The target is a GAF domain-containing protein from Nocardia.

Target sequence: MHSDPPGRAGVSPVSAAGVAALLRALPGSPMAGVTAHGSTVLEIVAATTHRARMVEEAQLLHPDSPAREAAATGVPIVITDLADSSRWPGCGAELRLWGVQAVQCQPLSDDDGAVVGVLSIYTPAANVLTEELADALHPVCRCATDLLQIRRRNPPRLRRE

Starting binder sequence: MEKEEIKKLFEEAVEEIEKFPGPESEKKLYLKILRESVGSLKSDEEIIEYLEFFLAYVKLRTRQYLAEKEEQ

Predicted complex (target, then binder):
């Protein structure tokens, strides 16, 4: 058993810093964020800029959003032009007010297929994300997923603290 | 009973936004989304679940914001 109550939710500061570094390393330095999913409260783990954090909040605070759908379905959501999409009118309008025209939401799934978070990329131009960025997403999403799970996944091995 | 619980939770959410120590722009965003979201949901159960989520989020954000300011 851990020294602290096991009900302490949330991503560790070390994991949050690691996720932030992953986002900063994305090709093209896009606006991006990661939100942890898996409880009643969603937590923004990292966002590349203040604007990125605000649009990440818009996604999680609206009851319907691309990120919420990606989390619920386990399937990536790609919106190449928010002006052409009416599926999320409240969230989409808010993102456009912050200068976002395209969004890609990648569900972060653990080895059992459970979604533990969503990685979102936002661009100011209506466009498909570059091939370079698309190629980088899989390993980045895998690493982010691992970092989100660092807290208390398994009974501890015999160790010192 | 559900209507009374909704009123109580909504008032708590607004109070929590008012107490949030962050910028007015963030507080305005929170209030805007709160009102839009409650207005768009159809059942009392959905509204209650949303309000419980929203309230918990603003409390979490408040703690995070204060911790971030101390690290500056």
């Amino acid at each position: 058993m851990h020294s602290d109550p096991p009900g302490r939710a949330g991503v560790s500061p070390v994991s949050a810093a690691g996720v932030a570094a992953l986002l900063r390393a994305l090709p093209g330095s896009p606006m991006a964020g990661v939100t942890a999913h898996g409880s009643t409260v969603l937590e923004i783990v990292a966002a590349t800029t203040h604007r990125a954090r605000m649009v990440e909040e818009a996604q999680l605070l609206h009851p319907d959003s691309p990120a919420r759908e990606a989390a619920a379905t386990g399937v990536p959501i790609v919106i190449t032009d928010l002006a052409d999409s009416s599926r999320w009118p409240g969230c989409g309008a808010e993102l456009r007010l912050w200068g976002v025209q395209a969004v890609q939401c990648q569900p972060l799934s653990d080895d059992d297929g459970a979604v533990v978070g969503v990685l979102s990329i936002y661009t100011p131009a209506a466009n498909v994300l570059t091939e370079e960025l698309a190629d980088a997403l899989h390993p980045v999403c895998r690493c982010a997923t691992d970092l989100l799970q660092i807290r208390r996944r398994n009974p501890p091995r015999l160790r010192r603290e | 009973m559900e209507k009374e619980e909704i009123k109580k939770l909504f008032e708590e959410a607004v109070e929590e936004i008012e107490k949030f120590p962050g910028p007015e722009s963030e507080k305005k965003l929170y209030l805007k989304i709160l009102r839009e979201s409650v207005g768009s949901l159809k059942s009392d159960e959905e509204i209650i679940e949303y309000l419980e989520f929203f309230l918990a989020y603003v409390k979490l954000r408040t703690r995070q914001y204060l911790a971030e300011k101390e690290e500056q």

All structures here are models, and every effect on binding is a computed estimate that no experiment has tested.

## Variant 1: L29M

What does L29M, in the binder's second helix, do to the starting design?

Prediction: The modelled interface improves greatly. Like leucine, methionine rests against the target's Met54 and Glu94. The partners are unchanged, but a longer, more flexible nonpolar chain may fit between them more closely. This variant becomes the running best.

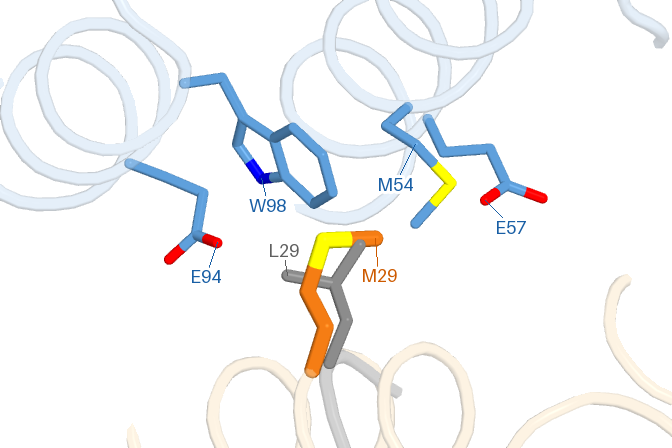
L29M beside target Met54, Glu94 and Trp98, with the old side chain gray, the new one orange and target residues blue. Here and below, any dashes link polar atoms that lie close in one sampled model; the discussion ignores those that don't recur across predictions.

## Variant 2: Y57F

How does the running best respond to Y57F in its third helix?

Prediction: The swap is computed to be favorable and is carried forward. Removing the hydroxyl ends a hydrogen bond to target Glu57, but the ring still lies against that residue and target Leu61. Binder Ile33 also gains contact with target Glu94. The hydrogen bond may not have repaid the cost of burying a polar group.

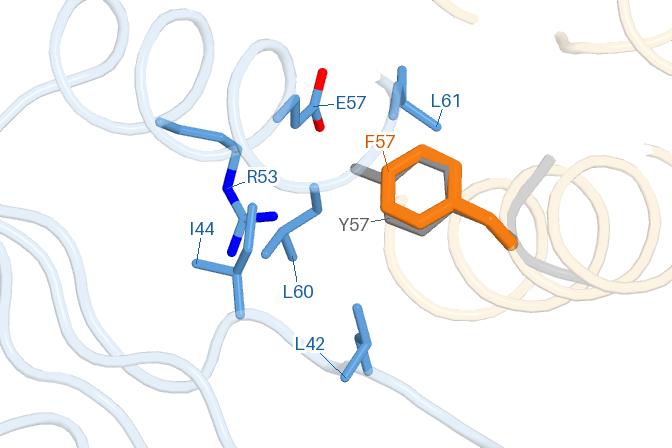
Y57F with target Glu57, Leu60 and Leu61.

## Variant 3: Y50E

What follows when Y50E puts an acid in place of a third-helix ring?

Prediction: The modelled interface deteriorates severely. Binder Tyr50 donates a hydrogen bond to the backbone of target Leu61 and presses against that leucine and target Pro63. With glutamate, no reliable binding arrangement emerges, plausibly because it offers neither the donor nor the flat surface. Tyrosine stays.

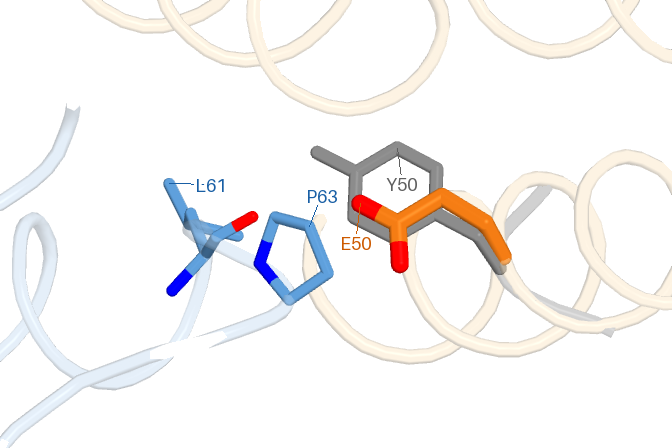
Y50E laid onto the earlier design's pose, with target Leu61 and Pro63.

## Variant 4: F53Y+L60D

How does the third helix take F53Y+L60D?

Prediction: The pair is computed to be strongly unfavorable and is dropped. Binder Phe53 sits among the target's Leu42, Leu60 and Leu61, while binder Leu60 only grazes the target. The variant docks differently, with Tyr53 against target Ile150 and Asp60 lacking a consistent partner. Added polarity may disrupt the leucine patch, though neither swap can be blamed alone.

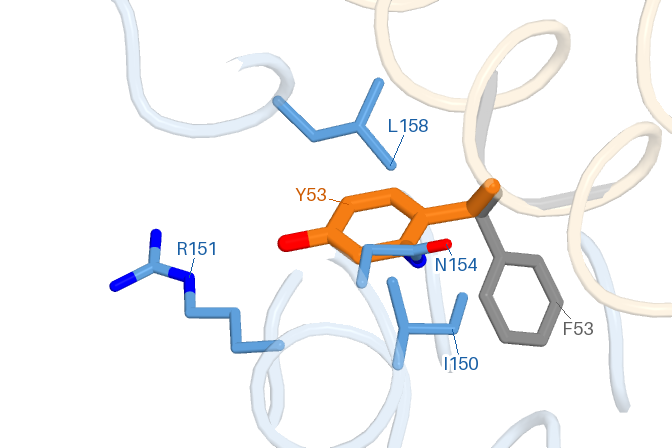
F53Y with target Ile150, Arg151, Asn154 and Leu158, the old binder laid onto the new pose.

## Variant 5: S25E+K32R

What comes of S25E+K32R, both in the second helix?

Prediction: The modelled interface improves, and this becomes the running best. Binder Glu25 reaches target Trp98, whereas serine had no lasting contact. Binder Arg32 keeps lysine's salt bridge to target Glu94 and also leans on target Leu97. The larger side chains probably cover more surface, but their separate contributions are unknown.

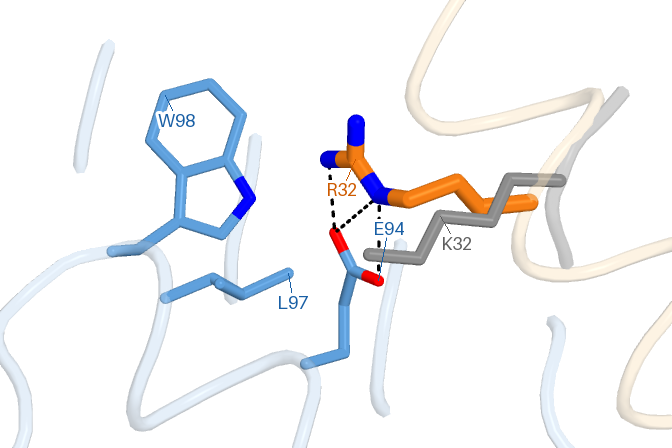
K32R with target Glu94, Leu97 and Trp98.

## Variant 6: E26Y+Y50G

What if E26Y+Y50G adds a ring to the second helix and removes one from the third?

Prediction: The combination is computed to be unfavorable and is not kept. Binder Tyr26 lies against target Met54 and Glu57, removing a pairing of like charges. Gly50, however, gives up the tyrosine's hold on target Leu61 and Pro63, and binder Ser37 and Leu41 leave that proline as binder Lys42 meets it. Given Y50E, losing Tyr50 is the likelier cause, though this is not isolated.

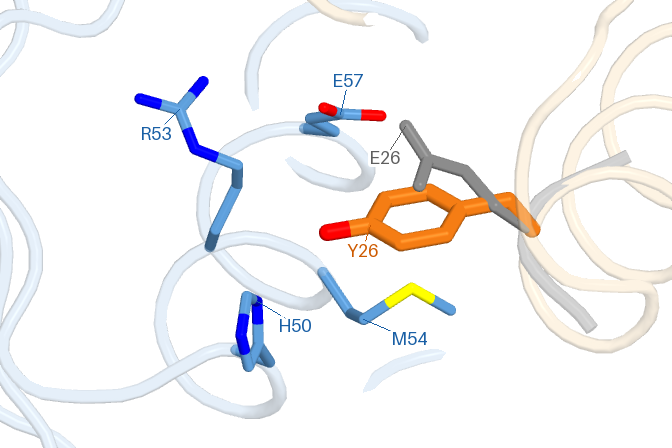
E26Y with target His50, Arg53, Met54 and Glu57.

## Variant 7: S37D

What is the effect of S37D, late in the second helix?

Prediction: The modelled interface deteriorates sharply. Binder Ser37 nestles against target Pro63, whereas aspartate ends up only brushing target His50 and Arg53 in an altered pose. Binder Arg63 also loses its hydrogen bond to the backbone of target Leu158. A larger, charged group probably fits poorly beside the proline, and serine stays.

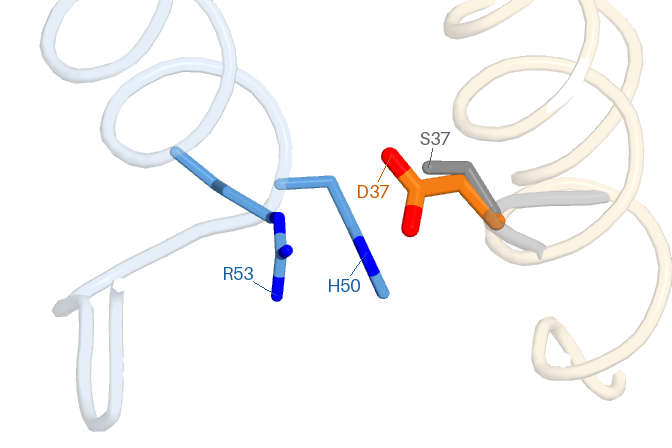
S37D with target His50 and Arg53, the old binder laid onto the new pose.

## Variant 8: A67E

Does A67E, near the end of the third helix, change anything?

Prediction: The swap is computed to be neutral and is not adopted. Glutamate settles against target Leu158, which alanine scarcely reaches. Extra contact at this edge seems to count for little.

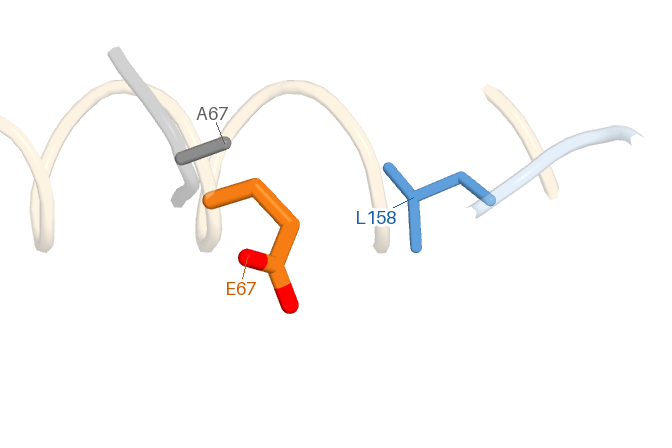
A67E with target Leu158.

## Variant 9: E26M

What happens when E26M removes a charge from the second helix?

Prediction: The modelled interface is about as good as before. Methionine keeps the contact with target Met54, adds target His50 and avoids the like charge near target Glu57. Binder Arg63 loses its hydrogen bond to target Leu158, which may offset any gain. Glu26 remains.

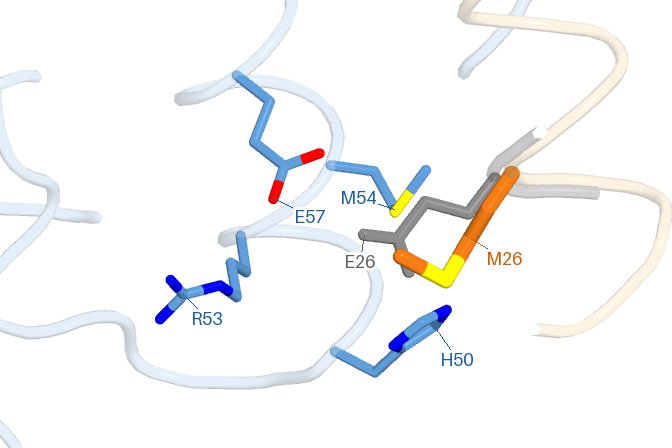
E26M with target His50, Met54 and Glu57.

## Variant 10: R61K

How does R61K, one base for another in the third helix, compare?

Prediction: No real change is computed, so arginine stays. Lysine preserves the salt bridge to target Glu57 without the close approach to positively charged target Arg53. Elsewhere, binder Glu26 meets target His50 and binder Arg63 loses its hydrogen bond. Either base appears to serve.

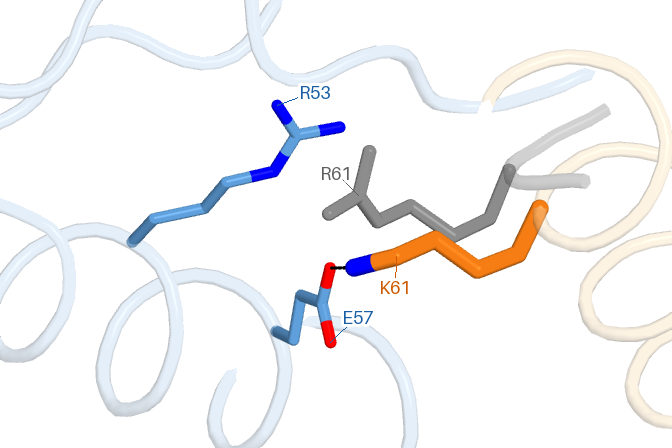
R61K with target Arg53 and Glu57.

## Variant 11: S37G

What does removing a second-helix side chain with S37G do?

Prediction: The modelled interface holds steady, and the swap is not kept. Glycine only skims target Pro63, while binder Glu36 gains contact with target His62. Serine's contact thus looks dispensable, suggesting that S37D suffers from the charge or bulk it adds.

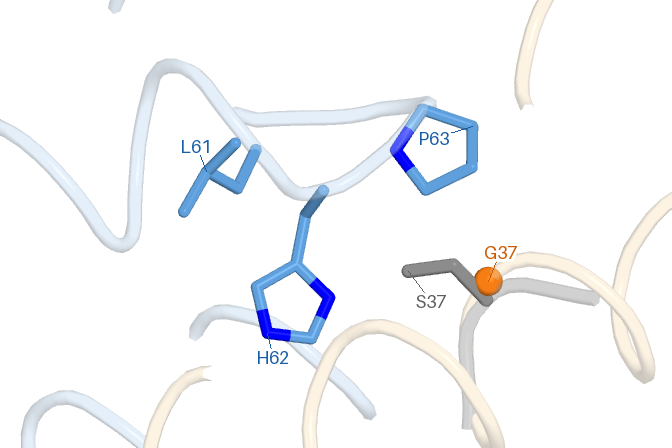
S37G with target Leu61, His62 and Pro63.

## Variant 12: E26Q

Does it matter if E26Q turns a second-helix acid into its amide?

Prediction: The computed effect is negligible. Glutamine still touches target Met54 and hydrogen-bonds to target Glu57, where glutamate placed like charges together. The contacts look more complementary and do not explain the lack of gain. The running best stands.

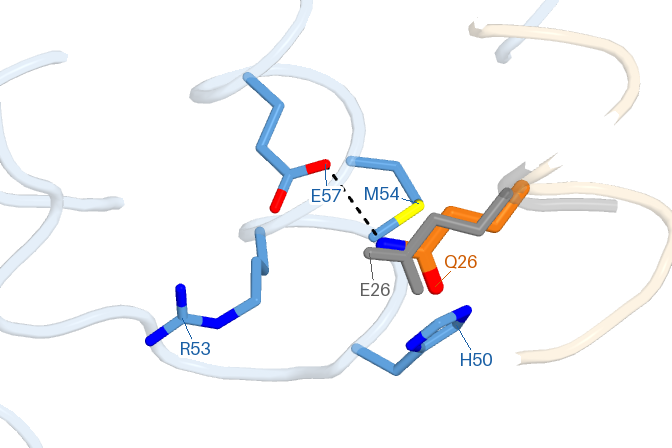
E26Q with target Met54 and Glu57.

## Variant 13: F57R

How does F57R, a base in place of a third-helix ring, fare?

Prediction: The modelled interface neither improves nor deteriorates, and phenylalanine stays. Arginine keeps the ring's contacts with target Leu60 and Leu61, forms a salt bridge with target Glu57 and hydrogen-bonds to the backbone of target Leu42. Binder Tyr30 and Arg61 lose their bonds to that glutamate, so the new interactions may merely replace old ones.

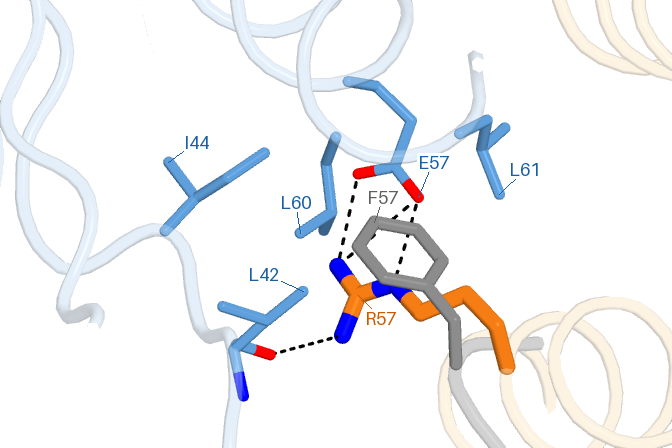
F57R with target Leu42, Glu57, Leu60 and Leu61.

## Variant 14: E25R+R63E

What results from E25R+R63E, a charge reversal in each of the second and third helices?

Prediction: Together they are computed to make little difference, and neither is kept. Binder Arg25 stays against target Trp98 and adds a hydrogen bond to the backbone of target Leu97. Binder Glu63 loses arginine's contacts with target Leu158 and Glu161. A gain and a loss may cancel, or both may be minor.

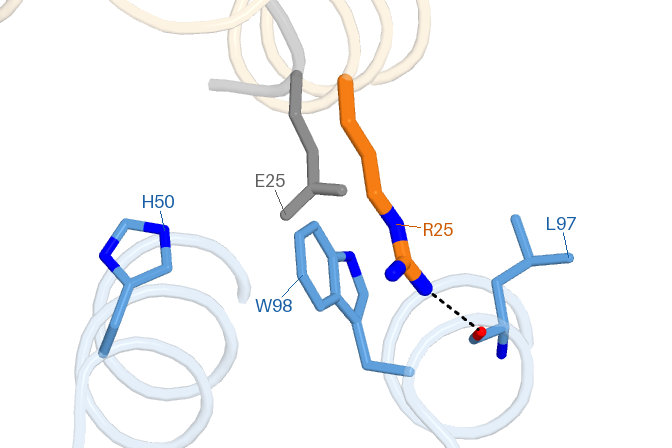
E25R with target His50, Leu97 and Trp98.

## Variant 15: E26Q+A56L

What does E26Q+A56L do, pairing the amide with a larger third-helix residue?

Prediction: The modelled interface stays level, as with E26Q alone. Binder Gln26 again hydrogen-bonds to target Glu57. Binder Ala56 just reaches target Val41, and leucine finds no regular partner, so its bulk seems to add nothing. The pair is set aside.

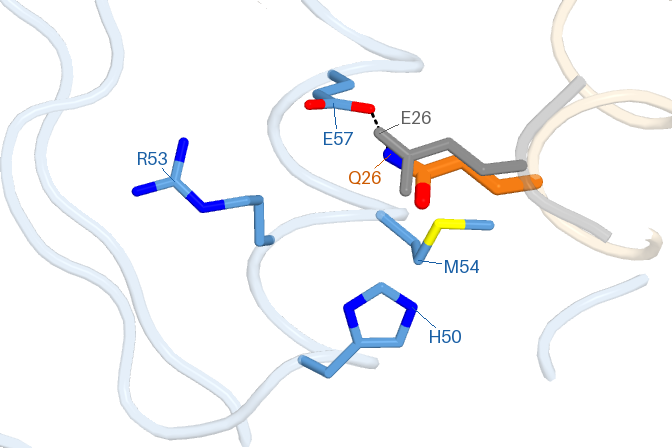
E26Q with target Arg53, Met54 and Glu57.

## Variant 16: E36N

How does the shorter, uncharged side chain of E36N affect the second helix's binding face?

Prediction: The swap is computed to be about neutral and is not carried forward. Binder Glu36 touches target Gly90, while asparagine makes no persistent contact. That interaction apparently contributes little.

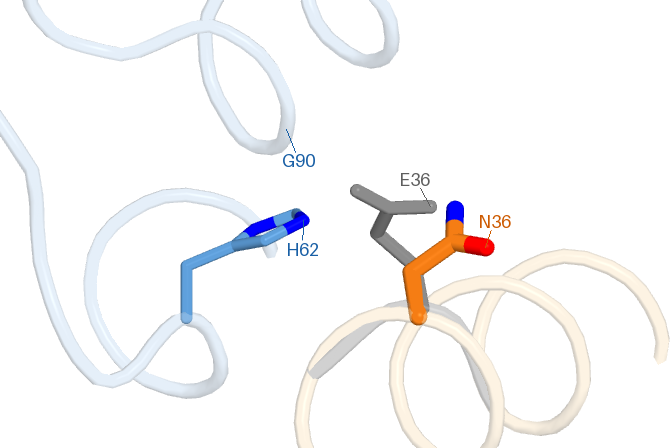
E36N with target His62 and Gly90.

## Variant 17: E25Y

What happens when E25Y places a ring early in the second helix?

Prediction: The modelled interface is of much the same quality, so glutamate stays. Tyrosine keeps the contact with target Trp98, adds target Met54 and His50, and hydrogen-bonds to the histidine. Why these additions bring no gain is unclear from the contacts.

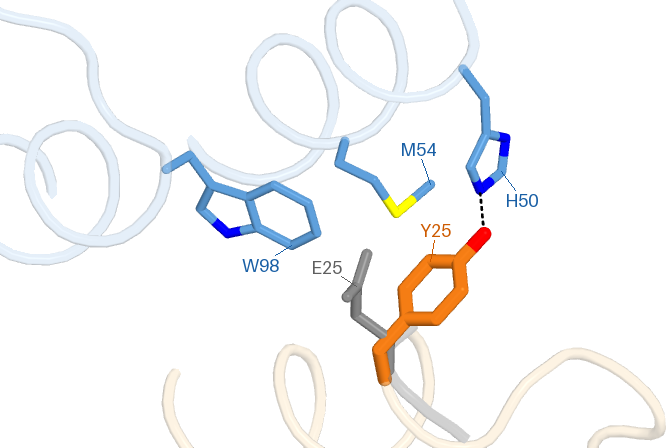
E25Y with target His50, Met54 and Trp98.

## The final design

The best design overall is variant 5, which carries S25E+L29M+K32R+Y57F. Its interface is modelled with confidence and predicted to be far better than the starting one.

Final sequence: MEKEEIKKLFEEAVEEIEKFPGPEEEKKMYLRILRESVGSLKSDEEIIEYLEFFLAFVKLRTRQYLAEKEEQ

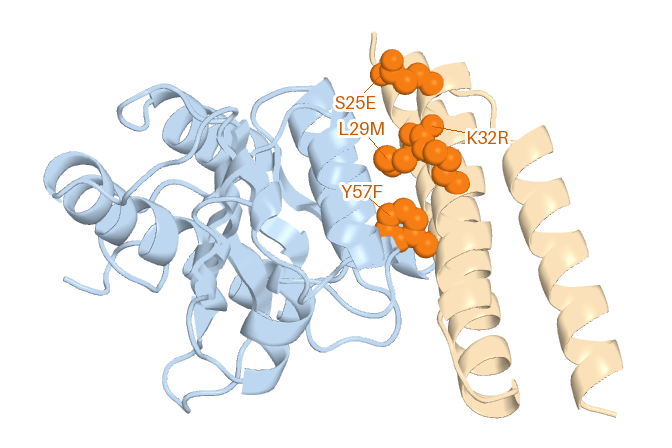
The final complex, with the target pale blue, the binder pale orange and side chains that differ from the start as orange spheres.

## What this target wants

The predictions favor a largely nonpolar core around target Leu61, formed by binder Tyr30, Ile33, Tyr50, Phe53, Phe54 and Phe57. Of these, Tyr30, Ile33 and Phe54 are never varied. Tyr50, with its ring and hydrogen bond to the target backbone, looks especially worth keeping. At binder position 57, phenylalanine is preferred to tyrosine, and arginine does about as well as phenylalanine.

On the second helix, the models favor methionine at position 29, against target Met54, Glu94 and Trp98. Binder Glu25 and Arg32 help as a pair, reaching target Trp98 and Leu97 while keeping the salt bridge to target Glu94. Binder position 37 suits a small, uncharged residue beside target Pro63, and position 61 accepts either arginine or lysine opposite target Glu57.

The predictions argue against aspartate at binder position 37, replacing Tyr50, and the polar pair F53Y+L60D. The swaps tried alone at binder positions 25, 26, 36 and 67 bring no computed gain, even where they add contacts.